# Designing an antibody Fv against a mannose-specific lectin-like protein from Percomorphaceae

Target: MSRNFLSKNDELRRGDYLVSNNKQYKAIFQDDGNFVIYGWKPLWASDTYGSDAVRLCMQADCNLVMYNNCNTPRWSTNSYGPLANMCRLQLTNDGKLVVNKECEEIWSPEKSKGMK

Starting heavy (HC) and light (LC) chains, each numbered sequentially: VH: EVQLVESGGNLVQPGGSLRLSCEVSGFTISSYYMSWVRQAPGQGLEWLSIIRNSGRTYYAESVKDRFTISRPDSKNTLYLQMNSLRAEDTGTYFCARGGNPELGGMDVWGQGTTVTVSS VL: DIQMTQSPSSLSASVGDRVTITCQASQDIMIFLNWYQQKPGKAPKLLIYGASNLQTGVSSKFSGSGSGTHFTLTISSLQPEDIATYYCQQTFDDIYSFGGGTKVEIK

The two are predicted to dock like this:
Amino acid sequence: MSRNFLSKNDELRRGDYLVSNNKQYKAIFQDDGNFVIYGWKPLWASDTYGSDAVRLCMQADCNLVMYNNCNTPRWSTNSYGPLANMCRLQLTNDGKLVVNKECEEIWSPEKSKGMK
Amino acid sequence: EVQLVESGGNLVQPGGSLRLSCEVSGFTISSYYMSWVRQAPGQGLEWLSIIRNSGRTYYAESVKDRFTISRPDSKNTLYLQMNSLRAEDTGTYFCARGGNPELGGMDVWGQGTTVTVSS
Amino acid sequence: DIQMTQSPSSLSASVGDRVTITCQASQDIMIFLNWYQQKPGKAPKLLIYGASNLQTGVSSKFSGSGSGTHFTLTISSLQPEDIATYYCQQTFDDIYSFGGGTKVEIK
């Protein structure tokens, strides 16, 4: 899947990725449990290397959460709130991840690294 | 010791079928991406198919709809089912481990098994 | 599909020469490029992954550089044991592809 976004109630599994529309950036949920943005080099990571997380979920409360096989959370953007009609994780053409609730950016790596 | 051993290569007529096996030791096959790569005599390497640790599969356009990669986890063995074989499928078939970004390239290869498609 | 073009298709060089092989991608593949060595009658061997990372157990005479669409493999001092065909491979897309190979010979 070469898309630049992850919709509400959708997930990335290990090995899945997003690609920016200009095709200059790729965000991979890696087999080592890390979530990493690549461009000319690795540009950002969730720093979850070695975790047992197997799913990265864009939730309806607009929290982006990594879960293991037992549905135990291992990392999140901590961007939760009331259920929304529209939550999206997007990889921009500038190589940034953003979580948008409706039309408002509520999380990006500049705001926080996320939390375990 | 990590090892991959291919088998099942044979002489087969055009339109025939063949199933290749890659027996794996020293690691759990479902923990890695696994690929099939072929090489026609005197030619370069051609990537054919991959199965990711998630179970997702992808195929080169040249073999899509004719070849099927699989790994029944209980056997620790990778398979390639090849149908509707053609002369251009003649070559040495390698199985290989790896090729995902954080683990690097395809770091372990078998020695290959030879398939000849000839009337 | 992403096409990988290697050049030259073959080369001859003297023992001790610095050898450079190039690989061009038909689109931006970032750093998702690997280099392999294949000696006659043998399986390929991974040399470089992620454009520039030396695989464990591989001689430091091999080095890789580049990103985007243009990549190089360098052999700092060619020796008889380096007679082989060298392949680049992209792993950017779901469907991988190899370059056509560069055959390296002595003389």

All structures and outcomes here come from computational prediction, and none from experiment.

## 1. LC D94N

LC Asp94 lies against target Tyr17 and hydrogen bonds to it. With the substitution, predicted binding is improved, making this the best design so far. Asn94 only grazes target Gly15 and Tyr17, but HC Arg52 trades a hydrogen bond to the target's Gly15 backbone for a salt bridge with its Asp31, which HC Asn53 now packs against. The benefit may come from this rearrangement.

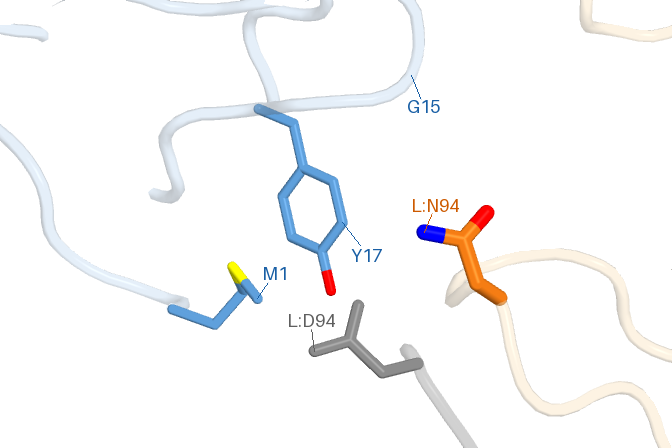
LC D94N near target Met1, Gly15 and Tyr17, with the old side chain gray, the new one orange and target residues blue. Here and below, any dashes link polar atoms that lie close in one sampled model; the text goes by what most predictions agree on, which may be fewer bonds.

## 2. LC M30H/I31L

In CDR-L1, Met30 rests on target Gln24, Tyr25 and Lys26, and Ile31 on target Trp40 and Lys41. Computed binding goes down sharply, and the mutant is dropped. It has no reliable docked structure. Either a rigid, polar histidine or leucine's different branching could spoil the fit.

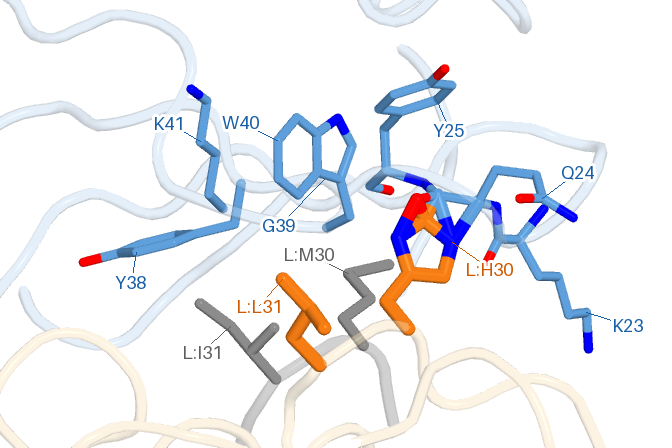
LC M30H/I31L beside target Lys23 to Tyr25 and Tyr38 to Lys41.

## 3. HC L103I, LC F32I

HC Leu103 and LC Phe32 both contact target Tyr38, and Phe32 also meets target Lys26. The result is a large predicted loss, so neither substitution stays. The Fv cannot be placed with confidence, perhaps because β-branched isoleucine covers Tyr38 poorly from one position or both.

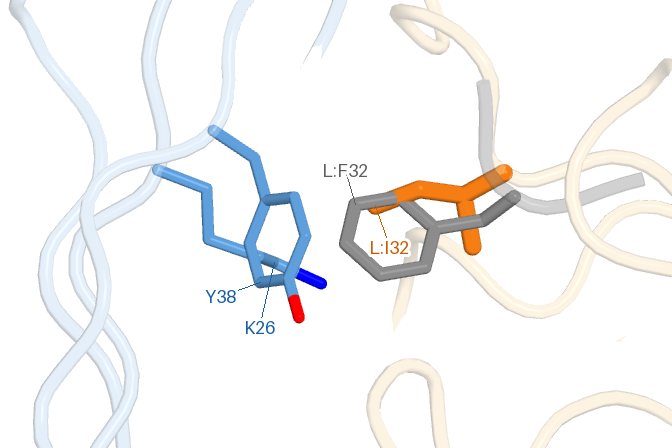
LC F32I with target Lys26 and Tyr38.

## 4. HC N53K, LC M30Y

HC Asn53 sits against target Asp31, while LC Met30 covers target Gln24 to Lys26. The predicted effect is strongly negative, and both are discarded. No dependable pose emerges. Lysine could in principle pair with Asp31, so the bulky tyrosine is a plausible but unconfirmed cause.

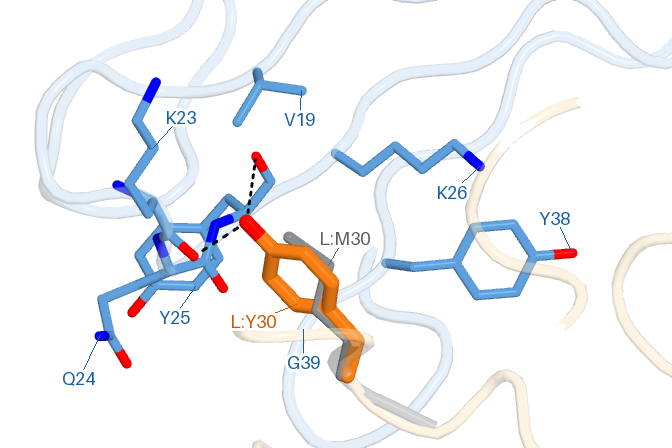
LC M30Y among target Val19, Lys23 to Lys26, Tyr38 and Gly39.

## 5. HC E102G, LC D28E

HC Glu102, in CDR-H3, contacts target Ile28 and Gln30, with its charge close to that of target Asp31. LC Asp28 just brushes target Lys23 and Gln24. The pair is predicted to boost binding greatly and gives the new best design so far.

Gly102 makes only glancing contact with target Gln30 and Tyr38, and HC Pro101 settles onto target Asp32. The longer Glu28 packs against Lys23 and hydrogen bonds to Gln24. Less repulsion and better reach may both contribute.

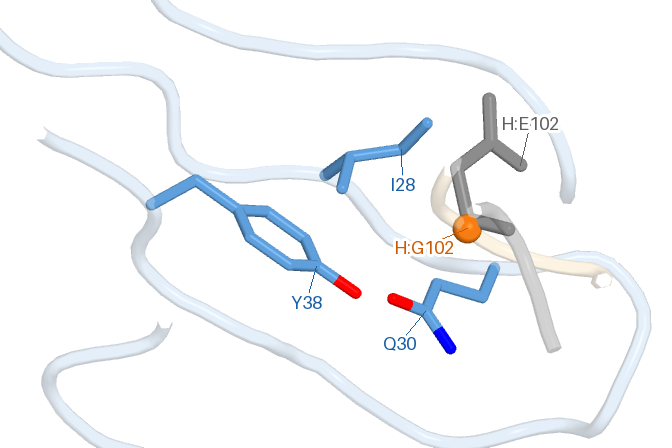
HC E102G with target Ile28, Gln30 and Tyr38.

## 6. LC F32Y/D93E

LC Phe32 lies on target Lys26 and Tyr38, and LC Asp93 skims target Tyr17. Predicted binding is greatly reduced, and the mutant is set aside. Both new residues keep the same partners, while HC Arg56 comes near the like-charged target Arg13. These contacts hardly explain so large a drop, though the added hydroxyl may fit badly.

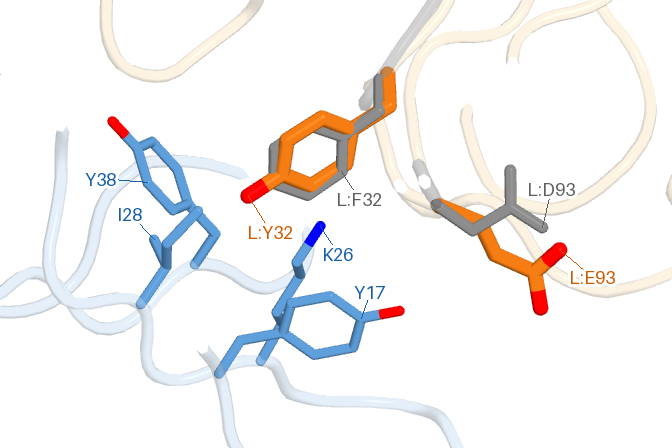
LC F32Y/D93E with target Tyr17, Lys26, Ile28 and Tyr38.

## 7. HC R52I, LC D93E

HC Arg52 forms a salt bridge with target Asp31, and LC Asp93 lightly touches target Tyr17. Predicted binding is essentially unchanged, so the best design so far stands.

Ile52 packs against target Gly15, Glu93 stays peripheral, and LC Glu28 leaves target Lys23. New contacts may offset the lost bridge: HC Tyr33 and the HC Gly102 backbone engage Asp31, and HC Asn53 meets target Arg14. The apparent tolerance of D93E also casts suspicion on F32Y in mutant 6.

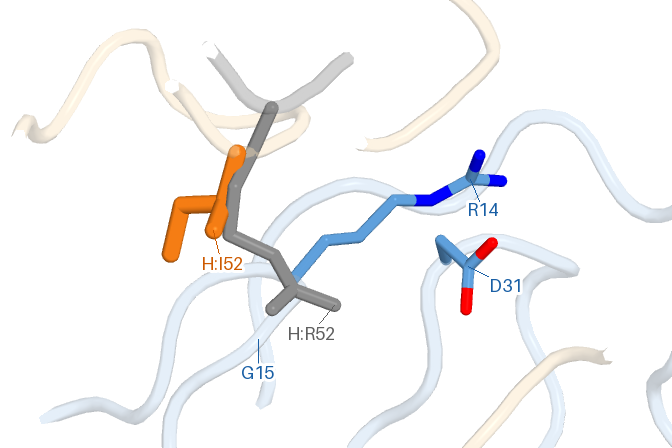
HC R52I with target Arg14, Gly15 and Asp31.

## 8. LC I31M/F32W

LC Ile31 contacts target Trp40 and Lys41, and LC Phe32 contacts target Lys26 and Tyr38. Computed binding falls steeply, and the pair is not kept. The modelled placement is uncertain. A longer chain beside a larger ring may overfill this patch.

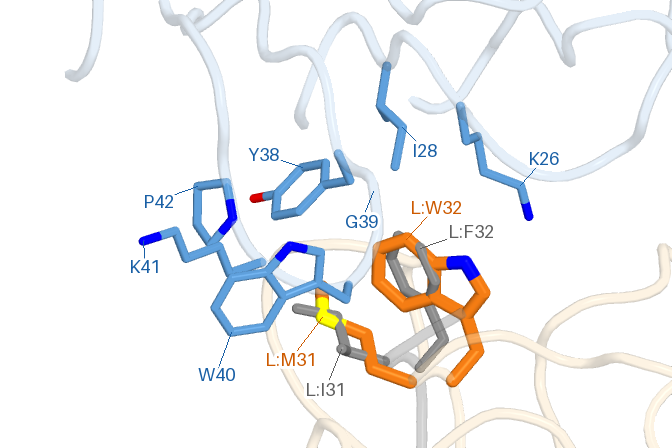
LC I31M/F32W near target Lys26, Ile28 and Tyr38 to Pro42.

## 9. HC R52H, LC M30Y

These substitutions replace HC Arg52, paired with target Asp31, and LC Met30, which lies along target Gln24 to Lys26. They are predicted to diminish binding severely and are left behind. Again there is no trustworthy pose. Every mutant with a ring at LC 30 has behaved this way, suggesting that methionine's flexibility matters, although each carries a second change.

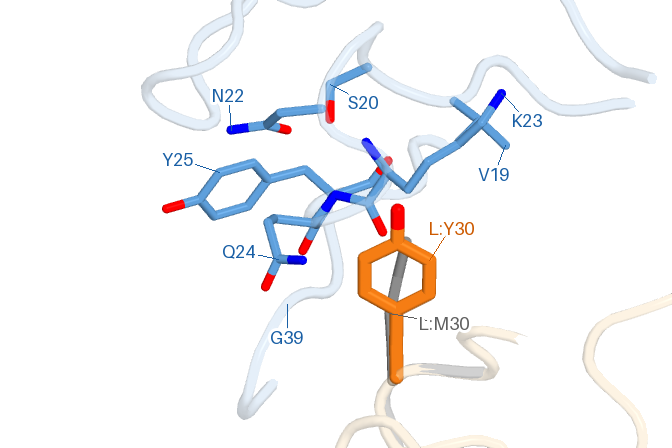
LC M30Y, overlaid on the earlier design's pose, near target Val19, Ser20, Asn22 to Tyr25 and Gly39.

## 10. HC R56S, LC D93G

HC Arg56 makes a salt bridge with target Asp16, while LC Asp93 sits at the edge of target Tyr17. The predicted effect is negative, and the mutant goes no further.

Ser56 has no consistent partner, and Gly93 grazes target Tyr17 and Lys26. HC Tyr33 hydrogen bonds to target Asp31 as HC Arg52 leaves it for the target's Gly15 backbone. HC Pro101 and Leu103 lose target Asp32 and Tyr38, respectively. Removing the Asp16 bridge probably costs something, but glycine could also loosen CDR-L3.

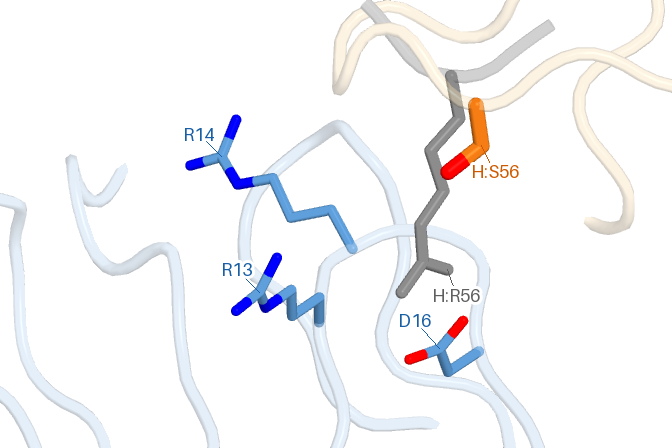
HC R56S with target Arg13, Arg14 and Asp16.

## 11. HC N53I

HC Asn53, in CDR-H2, rests against target Asp31. Computed binding stays about level, and the substitution is not adopted here. Isoleucine makes the same contact, so the amide seems dispensable.

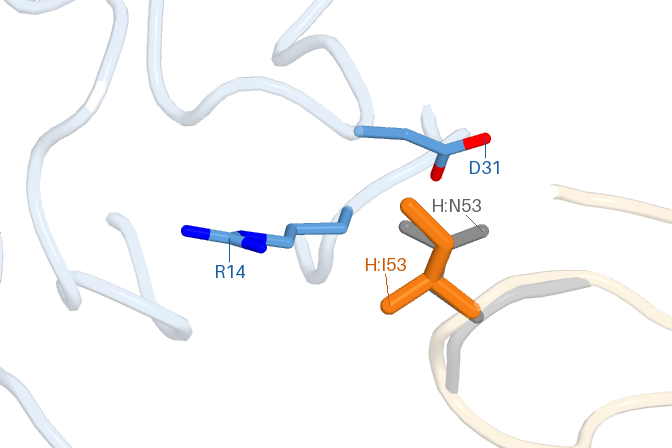
HC N53I with target Arg14 and Asp31.

## 12. HC N53L/G102E

HC Asn53 contacts target Asp31, and HC Gly102 skims target Gln30 and Tyr38. This mutant brings a predicted loss and is dropped. Leu53 keeps the Asp31 contact and Glu102 reaches target Ile28, but HC Pro101 comes off target Asp32. Since position 53 accepts isoleucine, the restored glutamate is the likelier cause.

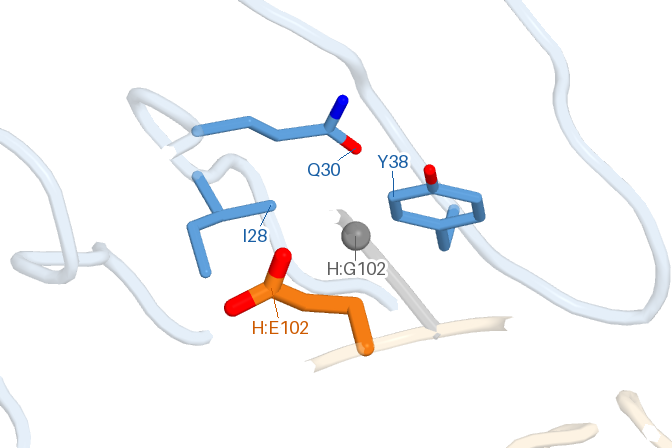
HC G102E with target Ile28, Gln30 and Tyr38.

## 13. HC G102L

HC Gly102 has only faint contact with target Gln30 and Tyr38. Predicted binding is much reduced, so glycine stays. Leucine touches the same residues just as lightly, and LC Met30 gains target Tyr38, which does little to explain the loss. Because leucine is uncharged, repulsion cannot be the whole story at this position; the loop may need glycine's small size or backbone freedom.

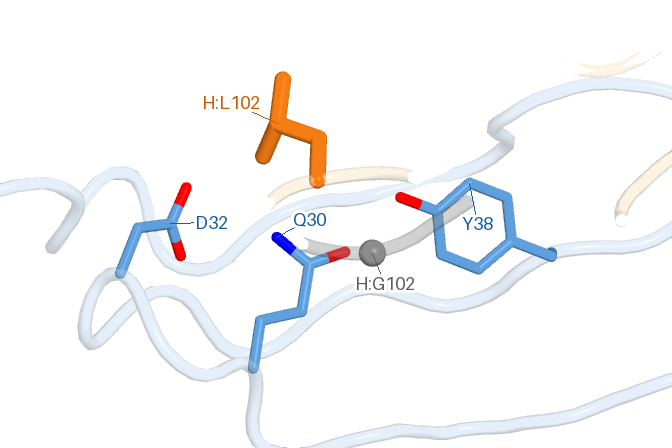
HC G102L with target Gln30, Asp32 and Tyr38.

## 14. HC Y33P/N53I

HC Tyr33, in CDR-H1, brushes target Asp31, and HC Asn53 lies against it. Computed binding goes up, and both substitutions are kept. Pro33 and Ile53 each pack against Asp31, and LC Phe92 gains target Val19, although HC Arg56 nears the positive target Arg13. N53I alone makes little difference, so compact proline probably drives the gain, possibly with isoleucine's help.

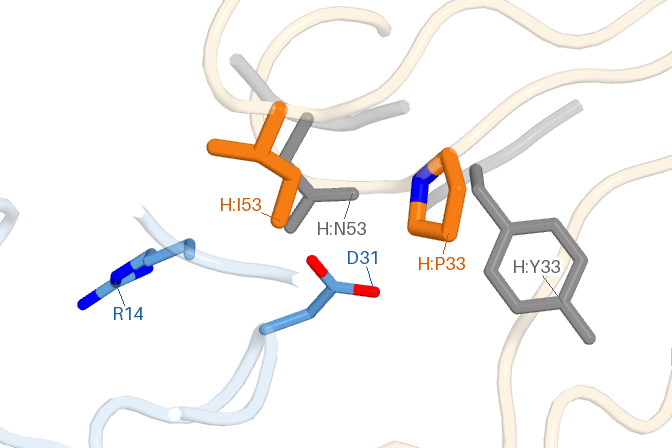
HC Y33P/N53I with target Arg14 and Asp31.

## What the predictions favor

Mutant 14 is the best overall, with a confidently modelled interface and far better predicted binding than the start. It carries HC Y33P/N53I/E102G and LC D28E/D94N.

Final sequence: VH: EVQLVESGGNLVQPGGSLRLSCEVSGFTISSYPMSWVRQAPGQGLEWLSIIRISGRTYYAESVKDRFTISRPDSKNTLYLQMNSLRAEDTGTYFCARGGNPGLGGMDVWGQGTTVTVSS VL: DIQMTQSPSSLSASVGDRVTITCQASQEIMIFLNWYQQKPGKAPKLLIYGASNLQTGVSSKFSGSGSGTHFTLTISSLQPEDIATYYCQQTFDNIYSFGGGTKVEIK

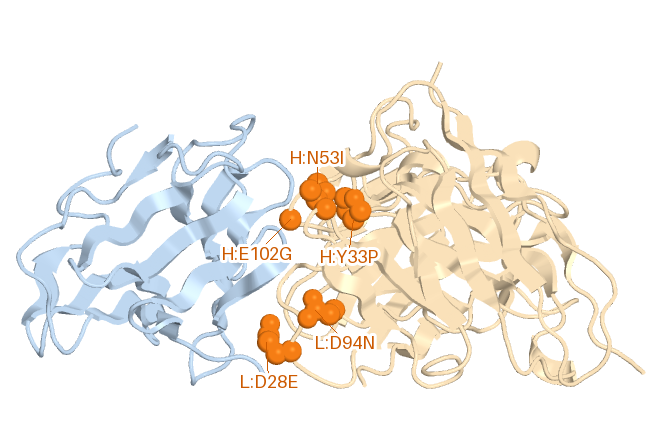
The final complex, with the target pale blue, the binder pale orange and side chains that differ from the start as orange spheres.

The predictions favor closely fitting hydrophobic side chains over the target's Gln24 to Lys26 and Tyr38 to Lys41: LC Met30, Ile31 and Phe32, with HC Leu103. LC Phe92 adds packing and a backbone hydrogen bond to target Lys26. At the margins, glutamate at LC 28 and asparagine at LC 94 appear suitable.

The target's acidic residues are served by HC Arg56 at Asp16, HC Pro101 at Asp32, and HC Pro33, Arg52 and Ile53 around Asp31. Positions 52 and 53 seem to allow some variation, whereas HC 102 does best as glycine.

Avoid glutamate or leucine at HC 102, and be wary of removing HC Arg56 or reshaping LC 30 to 32. Every mutant altering that LC stretch shows a large predicted loss, though none tests a single substitution alone.